User: An arginine on one strand of my target, a DUF2158 domain-containing protein from Burkholderiales, meets both chains of an antibody Fv. How does the interface look?
The target is: MSQSARITGPVVYREGDGPNITIPEGPIEFQESEFDVTLSWSEGDTRGVTAIPLSDFHRYLAARAIQVEGQPS
The starting Fv is: VH: EVQLVESGGGLVQPGGSLRLSCAASGFTSSNPLMHWVRQAPGKGLEWVASIETFYGRTSYADSVKGRFTISADTSKNTAYLQMNSLRAEDTAVYYCARATVTIRGGAYYISSRLYWGQGTLVTVSS VL: DIQMTQSPSSLSASVGDRVTITCRASQSVLNDLAWYQQKPGKAPKLLIYSVSTLESGVPSRFSGSRSGTDFTLTISSLQPEDFATYYCQQDDLKLRLTFGQGTKVEIK

Predicted structure:
Amino acid sequence: MSQSARITGPVVYREGDGPNITIPEGPIEFQESEFDVTLSWSEGDTRGVTAIPLSDFHRYLAARAIQVEGQPS
Amino acid sequence: EVQLVESGGGLVQPGGSLRLSCAASGFTSSNPLMHWVRQAPGKGLEWVASIETFYGRTSYADSVKGRFTISADTSKNTAYLQMNSLRAEDTAVYYCARATVTIRGGAYYISSRLYWGQGTLVTVSS
Amino acid sequence: DIQMTQSPSSLSASVGDRVTITCRASQSVLNDLAWYQQKPGKAPKLLIYSVSTLESGVPSRFSGSRSGTDFTLTISSLQPEDFATYYCQQDDLKLRLTFGQGTKVEIK
């Protein structure tokens, strides 16, 4: 199930030799799977979606570049 | 020119099954985000299910979970809704809707502009 | 889950009137909000997406705006062809859509 979070610091990611993807500060939704976390964010008239390794997601949490929002129990 | 065409609607008895199809043409992207939305007679619009084909995620409204299955065949540019254990309250016009998707740097960018089909009627009645 | 509370549920107005319709989100949401017009027997017609971006071919009397969790559709000078039901639609990054309950606009 997807959960809410915020980008509050640098989240920059590159797949292969392509350009860097910088996810803008602000609200995101994430959905954890077995090995990956899918991140969704708003960008102008579009919505960006990418999947990052679970280990990268945890690094961003530890660095407080991603902060999970309090969720109703 | 983009088009979405729904098919597969009809009359079915409670407990029965139907499979709806949504064929897309004229889109330049092969990685769709597709939705099914229904409208019961005299009622508002109700989201039913969504699928995105780039990570294989699906999502369902609580009213249809366990009974309906959304799927897609990207080689045919077609999405499907398998509806099982149908009930009278599932009677509605079913629309498909599609967002365009572009790929940039390993990310998928989904337009907030949706394209809609004309709908297909499903009637569940004894 | 996000709920979109649309108001009013119906209204009557005269040609030339300014009409406003509001959708309130149950929590803070993004700018992925659209407005649709629907006439009987027809599919919904997109008017506005991304809060305020007017769809091609839609008259400039239609506009959209946002204040916090309140989203507003405005028809600056109501025309006879504007008789319809209007819906807001939110796409909140959760791979789902949420619609307001609808507003039926009747021309006096």
């Amino acid at each position: 199930m997807s959960q809410s979070a915020r980008i509050t610091g640098p989240v920059v990611y590159r797949e292969g030799d392509g350009p860097n993807i910088t996810i803008p500060e602000g609200p995101i939704e994430f959905q954890e799977s077995e090995f990956d976390v899918t991140l969704s964010w708003s960008e102008g008239d579009t919505r960006g979606v990418t999947a990052i390794p679970l280990s990268d997601f945890h690094r961003y949490l530890a660095a407080r570049a991603i902060q999970v929002e309090g969720q109703p129990s | 020119e983009v088009q979405l065409v729904e098919s597969g609607g009809g009359l079915v008895q409670p407990g029965g099954s139907l499979r709806l199809s949504c064929a897309a043409s004229g889109f330049t992207s092969s990685n769709p985000l597709m939705h099914w939305v229904r409208q019961a007679p005299g009622k508002g619009l109700e989201w039913v299910a969504s699928i995105e084909t780039f990570y294989g995620r699906t999502s369902y409204a609580d009213s249809v979970k366990g009974r309906f299955t959304i799927s897609a065949d990207t080689s045919k540019n077609t999405a499907y809704l398998q509806m099982n254990s149908l009930r009278a309250e599932d009677t509605a016009v079913y629309y498909c809707a599609r967002a365009t998707v572009t790929i940039r740097g390993g990310a998928y960018y989904i337009s907030s502009r949706l394209y809609w089909g004309q709908g297909t009627l499903v009637t569940v009645s004894s | 889950d996000i709920q979109m509370t649309q108001s009013p549920s119906s209204l009557s107005a005269s040609v030339g009137d300014r009409v406003t319709i509001t959708c309130r989100a149950s929590q803070s949401v993004l700018n992925d909000l659209a407005w649709y017009q629907q006439k009987p027997g027809k599919a919904p017609k997109l008017l506005i997406y991304s809060v305020s971006t007017l769809e091609s071919g839609v008259p400039s009397r239609f506009s959209g705006s946002r204040s916090g969790t309140d989203f507003t559709l405005t028809i600056s000078s109501l025309q006879p062809e504007d008789f319809a039901t209007y819906y807001c639609q939110q796409d909140d990054l959760k791979l789902r859509l949420t619609f307001g309950q609808g507003t039926k606009v009747e021309i006096k």

Advisor: That arginine, R47, forms a salt bridge with VL D91, while VH CDR-H3 pairs backbone to backbone with target D45, R47 and V49. Numbering is sequential along each chain. Every structure and binding effect here is predicted by computation, not measured.

User: The first round changes VH Y to D at position 109 and S to R at 112. What happens?

Advisor: Y109 rests on target W41 and G48, and S112 makes a backbone hydrogen bond with D45. Predicted binding is sharply reduced, and no reliable pose emerges. Replacing a packed ring with a charge may be costly, but either edit could be responsible.

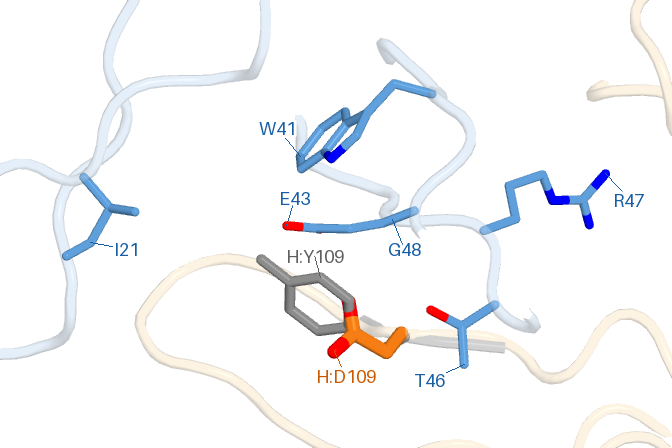
VH Y to D at position 109 near target W41 and G48, with the old side chain gray, the new one orange and target residues blue. These views use one predicted model apiece and draw its polar contacts as dashes; some don't hold up in repeat predictions, and the text doesn't count them.

User: What about VH G to W at position 105, with VL L to Q at 95?

Advisor: G105 grazes target E15 and I21, and L95 has no lasting contact. The pair comes out behind in the prediction. W105 reaches G18, P19 and I21 and Q95 stays unengaged, while VH Y55 and VL L30 each lose a contact, possibly because the binder shifts.

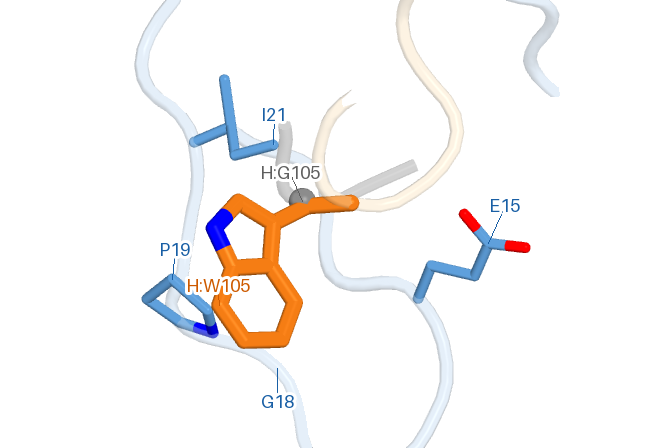
VH G to W at position 105, with target E15, G18, P19 and I21.

User: And VL L to Y at position 30, with K to T at 94?

Advisor: L30 touches target S42, and K94 touches E29. Predicted affinity is lower. Y30 hydrogen-bonds to the backbone of E29 and S40, and T94 only brushes the target. VH CDR-H2 loses packing on T38 and V49, which may outweigh the gains.

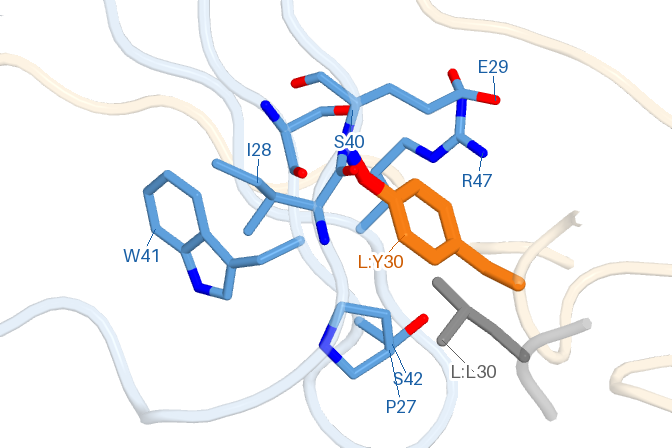
VL L to Y at position 30, with target I28, E29, S40 and R47.

User: How about VH Y to L at position 55?

Advisor: Y55 lies against target T38, V49, T50 and A51, hydrogen-bonding to the A51 backbone. Predicted binding is essentially unchanged. L55 keeps only V49, so the other contacts seem dispensable. The starting design remains the incumbent.

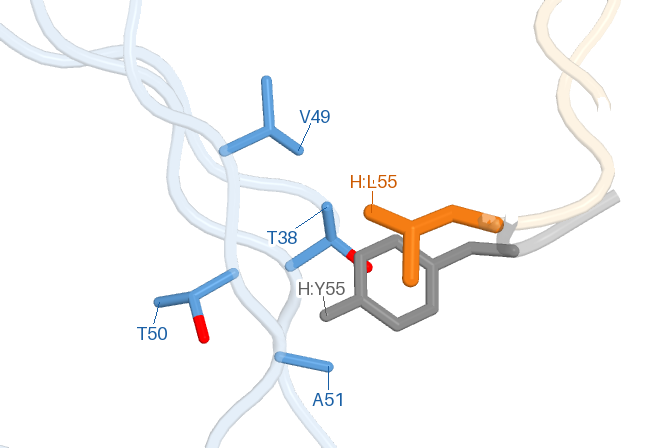
VH Y to L at position 55, with target T38, V49, T50 and A51.

User: What of VH R to Y at position 57, with VL Y to D at 49?

Advisor: R57 leans on target Q31 and T38, while Y49, in the framework, makes no consistent contact. The variant badly underperforms in silico. Its pose is too uncertain for contacts to explain why.

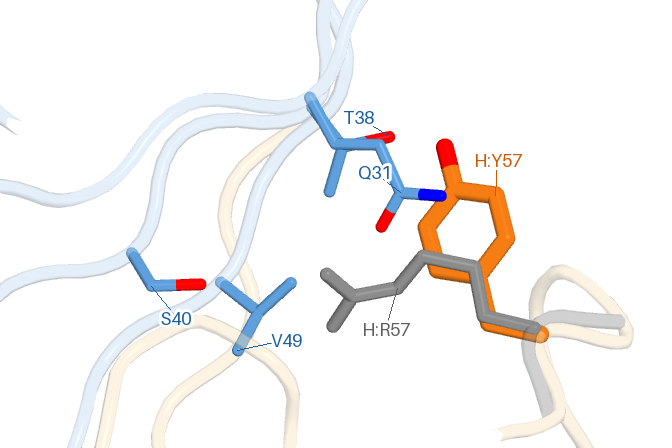
VH R to Y at position 57, laid onto the earlier pose, with target Q31 and T38.

User: Next is VH F to L at position 54, with VL L to I at 93.

Advisor: F54 touches target V49, and L93 touches I28, E29, S40, W41 and R47. The predicted effect is positive, making this the incumbent. I93 packs across E29, F30, T38, L39 and S40, its backbone hydrogen-bonding to E29. VL L30 gains I28 and E29, while VH L54 disengages and Y55 loses packing. The binder seems to settle toward VL, though neither edit is tested alone.

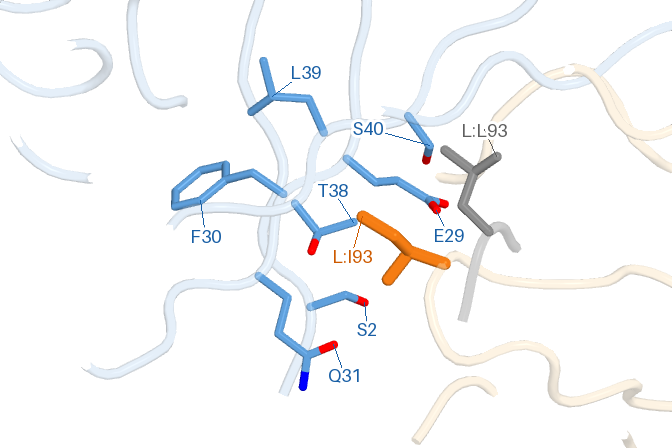
VL L to I at position 93, the old binder laid onto the new pose, with target E29, F30, T38 and S40.

User: From there, what about VL L to I at position 30 and I to S at 93?

Advisor: L30 now covers target P27, I28, E29, W41 and R47, and I93 spans the strands just described. Predicted binding is reduced. I30 loses P27 and E29, and S93 makes only a hydrogen bond to E29. Less nonpolar packing is the likely cost.

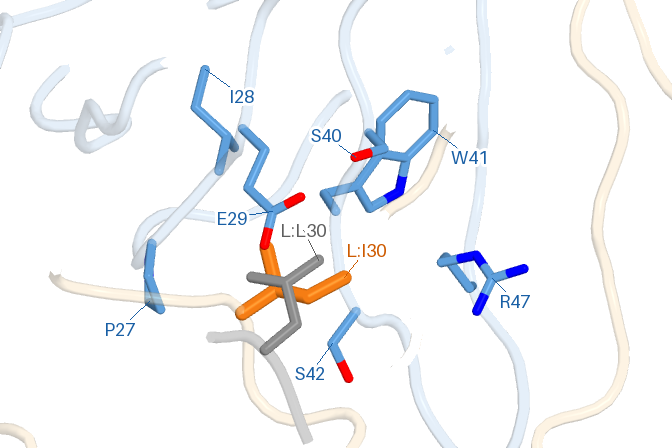
VL L to I at position 30, with target P27, I28, E29 and W41.

User: And VL Y to R at position 49, with I to M at 93?

Advisor: Y49 now rests on target D45, and I93 bridges the E29 and S40 strands. Predicted affinity is much lower. R49 forms a salt bridge with D45, but VL S50 loses its hydrogen bond there, and M93 retains only T38 and S40. Flexible methionine may fit less snugly than branched isoleucine, though the edits are not separated.

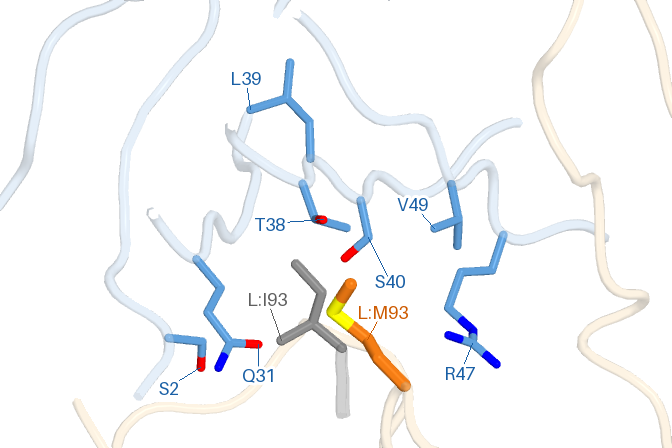
VL I to M at position 93, with target T38, L39 and S40.

User: What does VL V to I at position 29 do?

Advisor: V29 hardly reaches target E29. The edit comes out behind in the prediction. I29 is just as marginal, and VH Y109 loses T46, but the contacts offer no clear explanation.

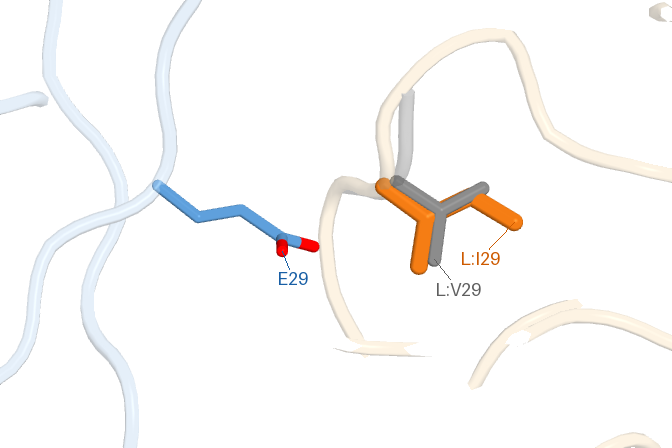
VL V to I at position 29, with target E29.

User: And VL L to T at position 30?

Advisor: L30 sits on the target patch around I28 and W41. The predicted effect is negative. T30 keeps those two but loses P27, E29 and R47, and VL D91 loses its backbone hydrogen bond to R47. Threonine is probably too short to fill the space.

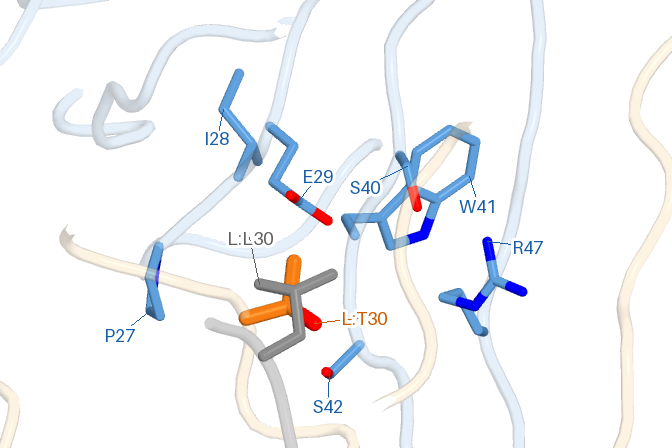
VL L to T at position 30, with target I28, E29, W41 and R47.

User: What about VL D to E at position 32?

Advisor: D32 forms a salt bridge with target R47. Predicted affinity is about level. The longer E32 instead packs against R47 and hydrogen-bonds to S42, apparently an even trade that is not carried forward.

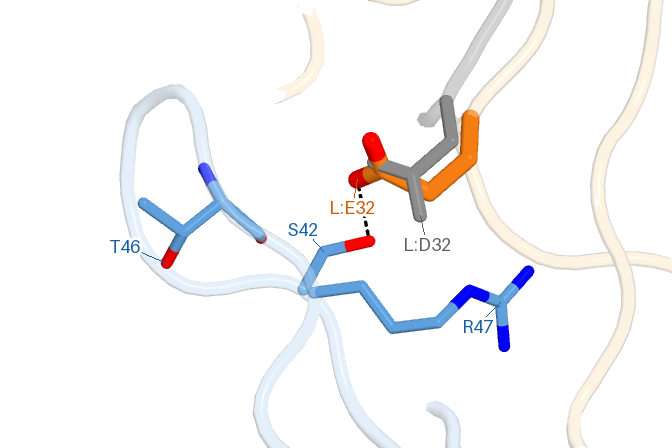
VL D to E at position 32, with target S42 and R47.

User: And VL Y to F at position 49?

Advisor: Y49 lies against target D45. Predicted binding holds steady, and the incumbent stays. F49 makes the same contact, suggesting the hydroxyl adds little.

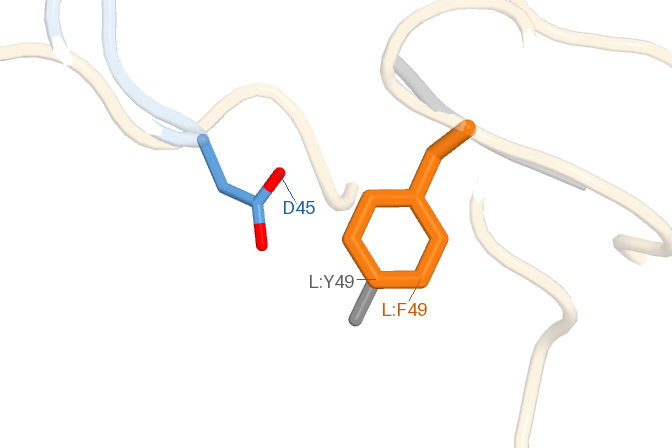
VL Y to F at position 49, with target D45.

User: How about VH S to G at position 111, with VL L to G at 30?

Advisor: S111 skims target D45 and T46, and L30 covers the I28 and W41 patch. The pair underperforms in silico. G111 remains peripheral, while G30 only grazes P27 and S42. Lost packing at 30 would fit the threonine result, though glycine could also loosen either loop.

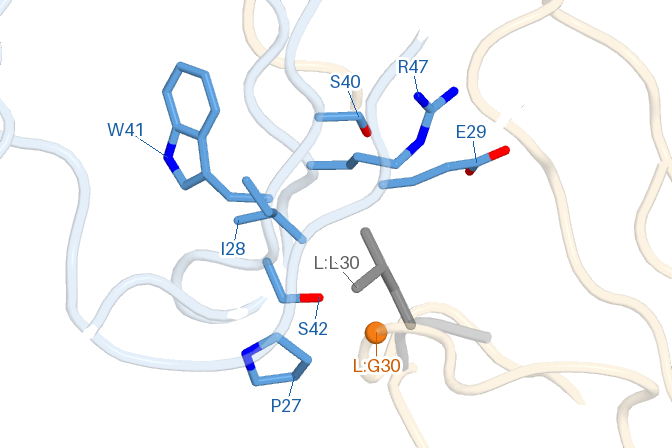
VL L to G at position 30, with target P27, I28, W41 and S42.

User: What of VH A to L at position 107, with VL Y to R at 49?

Advisor: A107 touches target I21, and Y49 touches D45. Predicted binding is reduced. L107 adds W41 and T50, and R49 again pairs with D45, but VH G106 loses its backbone hydrogen bond to T50. The bulkier leucine may displace the loop, though R49 could also be at fault.

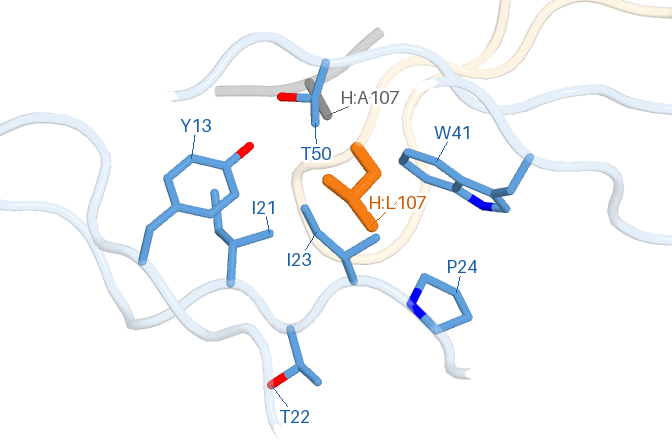
VH A to L at position 107, with target I21, W41 and T50.

User: And VH Y to F at position 109?

Advisor: Y109 packs against target W41, T46 and G48. The edit outperforms in silico and joins the incumbent. F109 keeps all three and adds E43. Without a hydroxyl needing water or a partner, the ring probably nestles more easily beside W41.

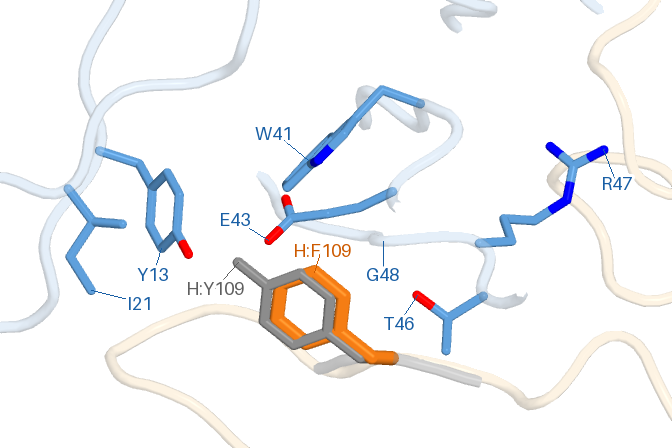
VH Y to F at position 109, with target W41, E43, T46 and G48.

User: What about VH S to Y at position 112, with VL N to D at 31?

Advisor: S112 hydrogen-bonds with the backbone of target D45, and the N31 backbone with S42. The pair comes out ahead in the prediction and is kept. Y112 preserves the backbone pairing, hydrogen-bonds to S42 and packs on S42, D45, T46 and R47. D31 keeps its bond and adds packing on S42. Broader coverage of this turn plausibly offsets VL D32 approaching the like-charged E29, but the credit cannot be divided.

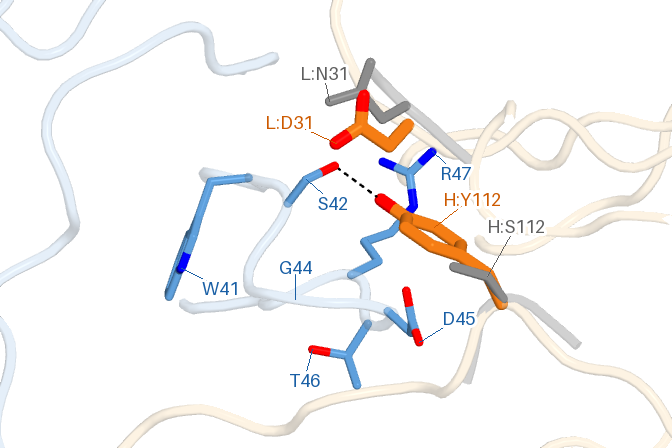
VH S to Y at position 112 and VL N to D at 31, with target S42, D45, T46 and R47.

User: Which design is best overall, and what does this target want?

Advisor: That last incumbent, with VH L54, F109 and Y112 and VL D31 and I93. Its predicted binding is greatly improved over the start, and its modelled interface is confident.
Its sequence is: VH: EVQLVESGGGLVQPGGSLRLSCAASGFTSSNPLMHWVRQAPGKGLEWVASIETLYGRTSYADSVKGRFTISADTSKNTAYLQMNSLRAEDTAVYYCARATVTIRGGAYFISYRLYWGQGTLVTVSS VL: DIQMTQSPSSLSASVGDRVTITCRASQSVLDDLAWYQQKPGKAPKLLIYSVSTLESGVPSRFSGSRSGTDFTLTISSLQPEDFATYYCQQDDIKLRLTFGQGTKVEIK

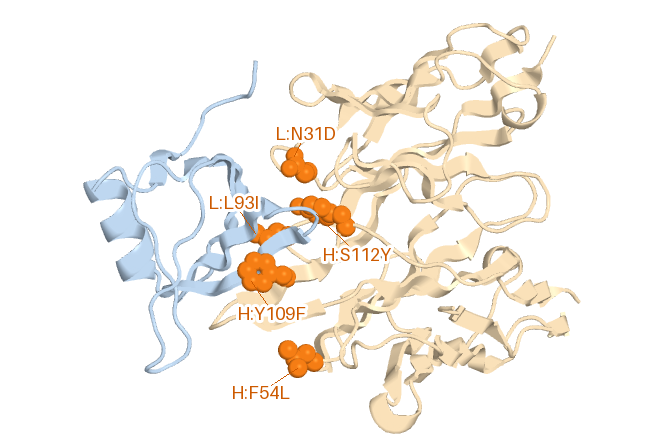
The final complex, with the target pale blue, the binder pale orange and side chains that differ from the start as orange spheres.

The predictions favor a CDR-H3 whose backbone at VH 106, 108, 110 and 112 hydrogen-bonds along target T50, V49, R47 and D45. They prefer phenylalanine at VH 109 beside W41 and, as one of a pair of edits, tyrosine at 112 over the turn. In VL, the best design has leucine at 30 against I28 and W41, isoleucine at 93 across the E29 and S40 strands, and aspartates at 32 and 91 pairing with R47. VH 55 tolerates leucine, and VL 49 accepts tyrosine or phenylalanine.

The predictions disfavor shrinking VL 30 or enlarging VL 29. Charges at VH 109 or VL 49, extra bulk at VH 105 or 107, and serine or methionine at VL 93 also accompany predicted losses, though only in paired edits.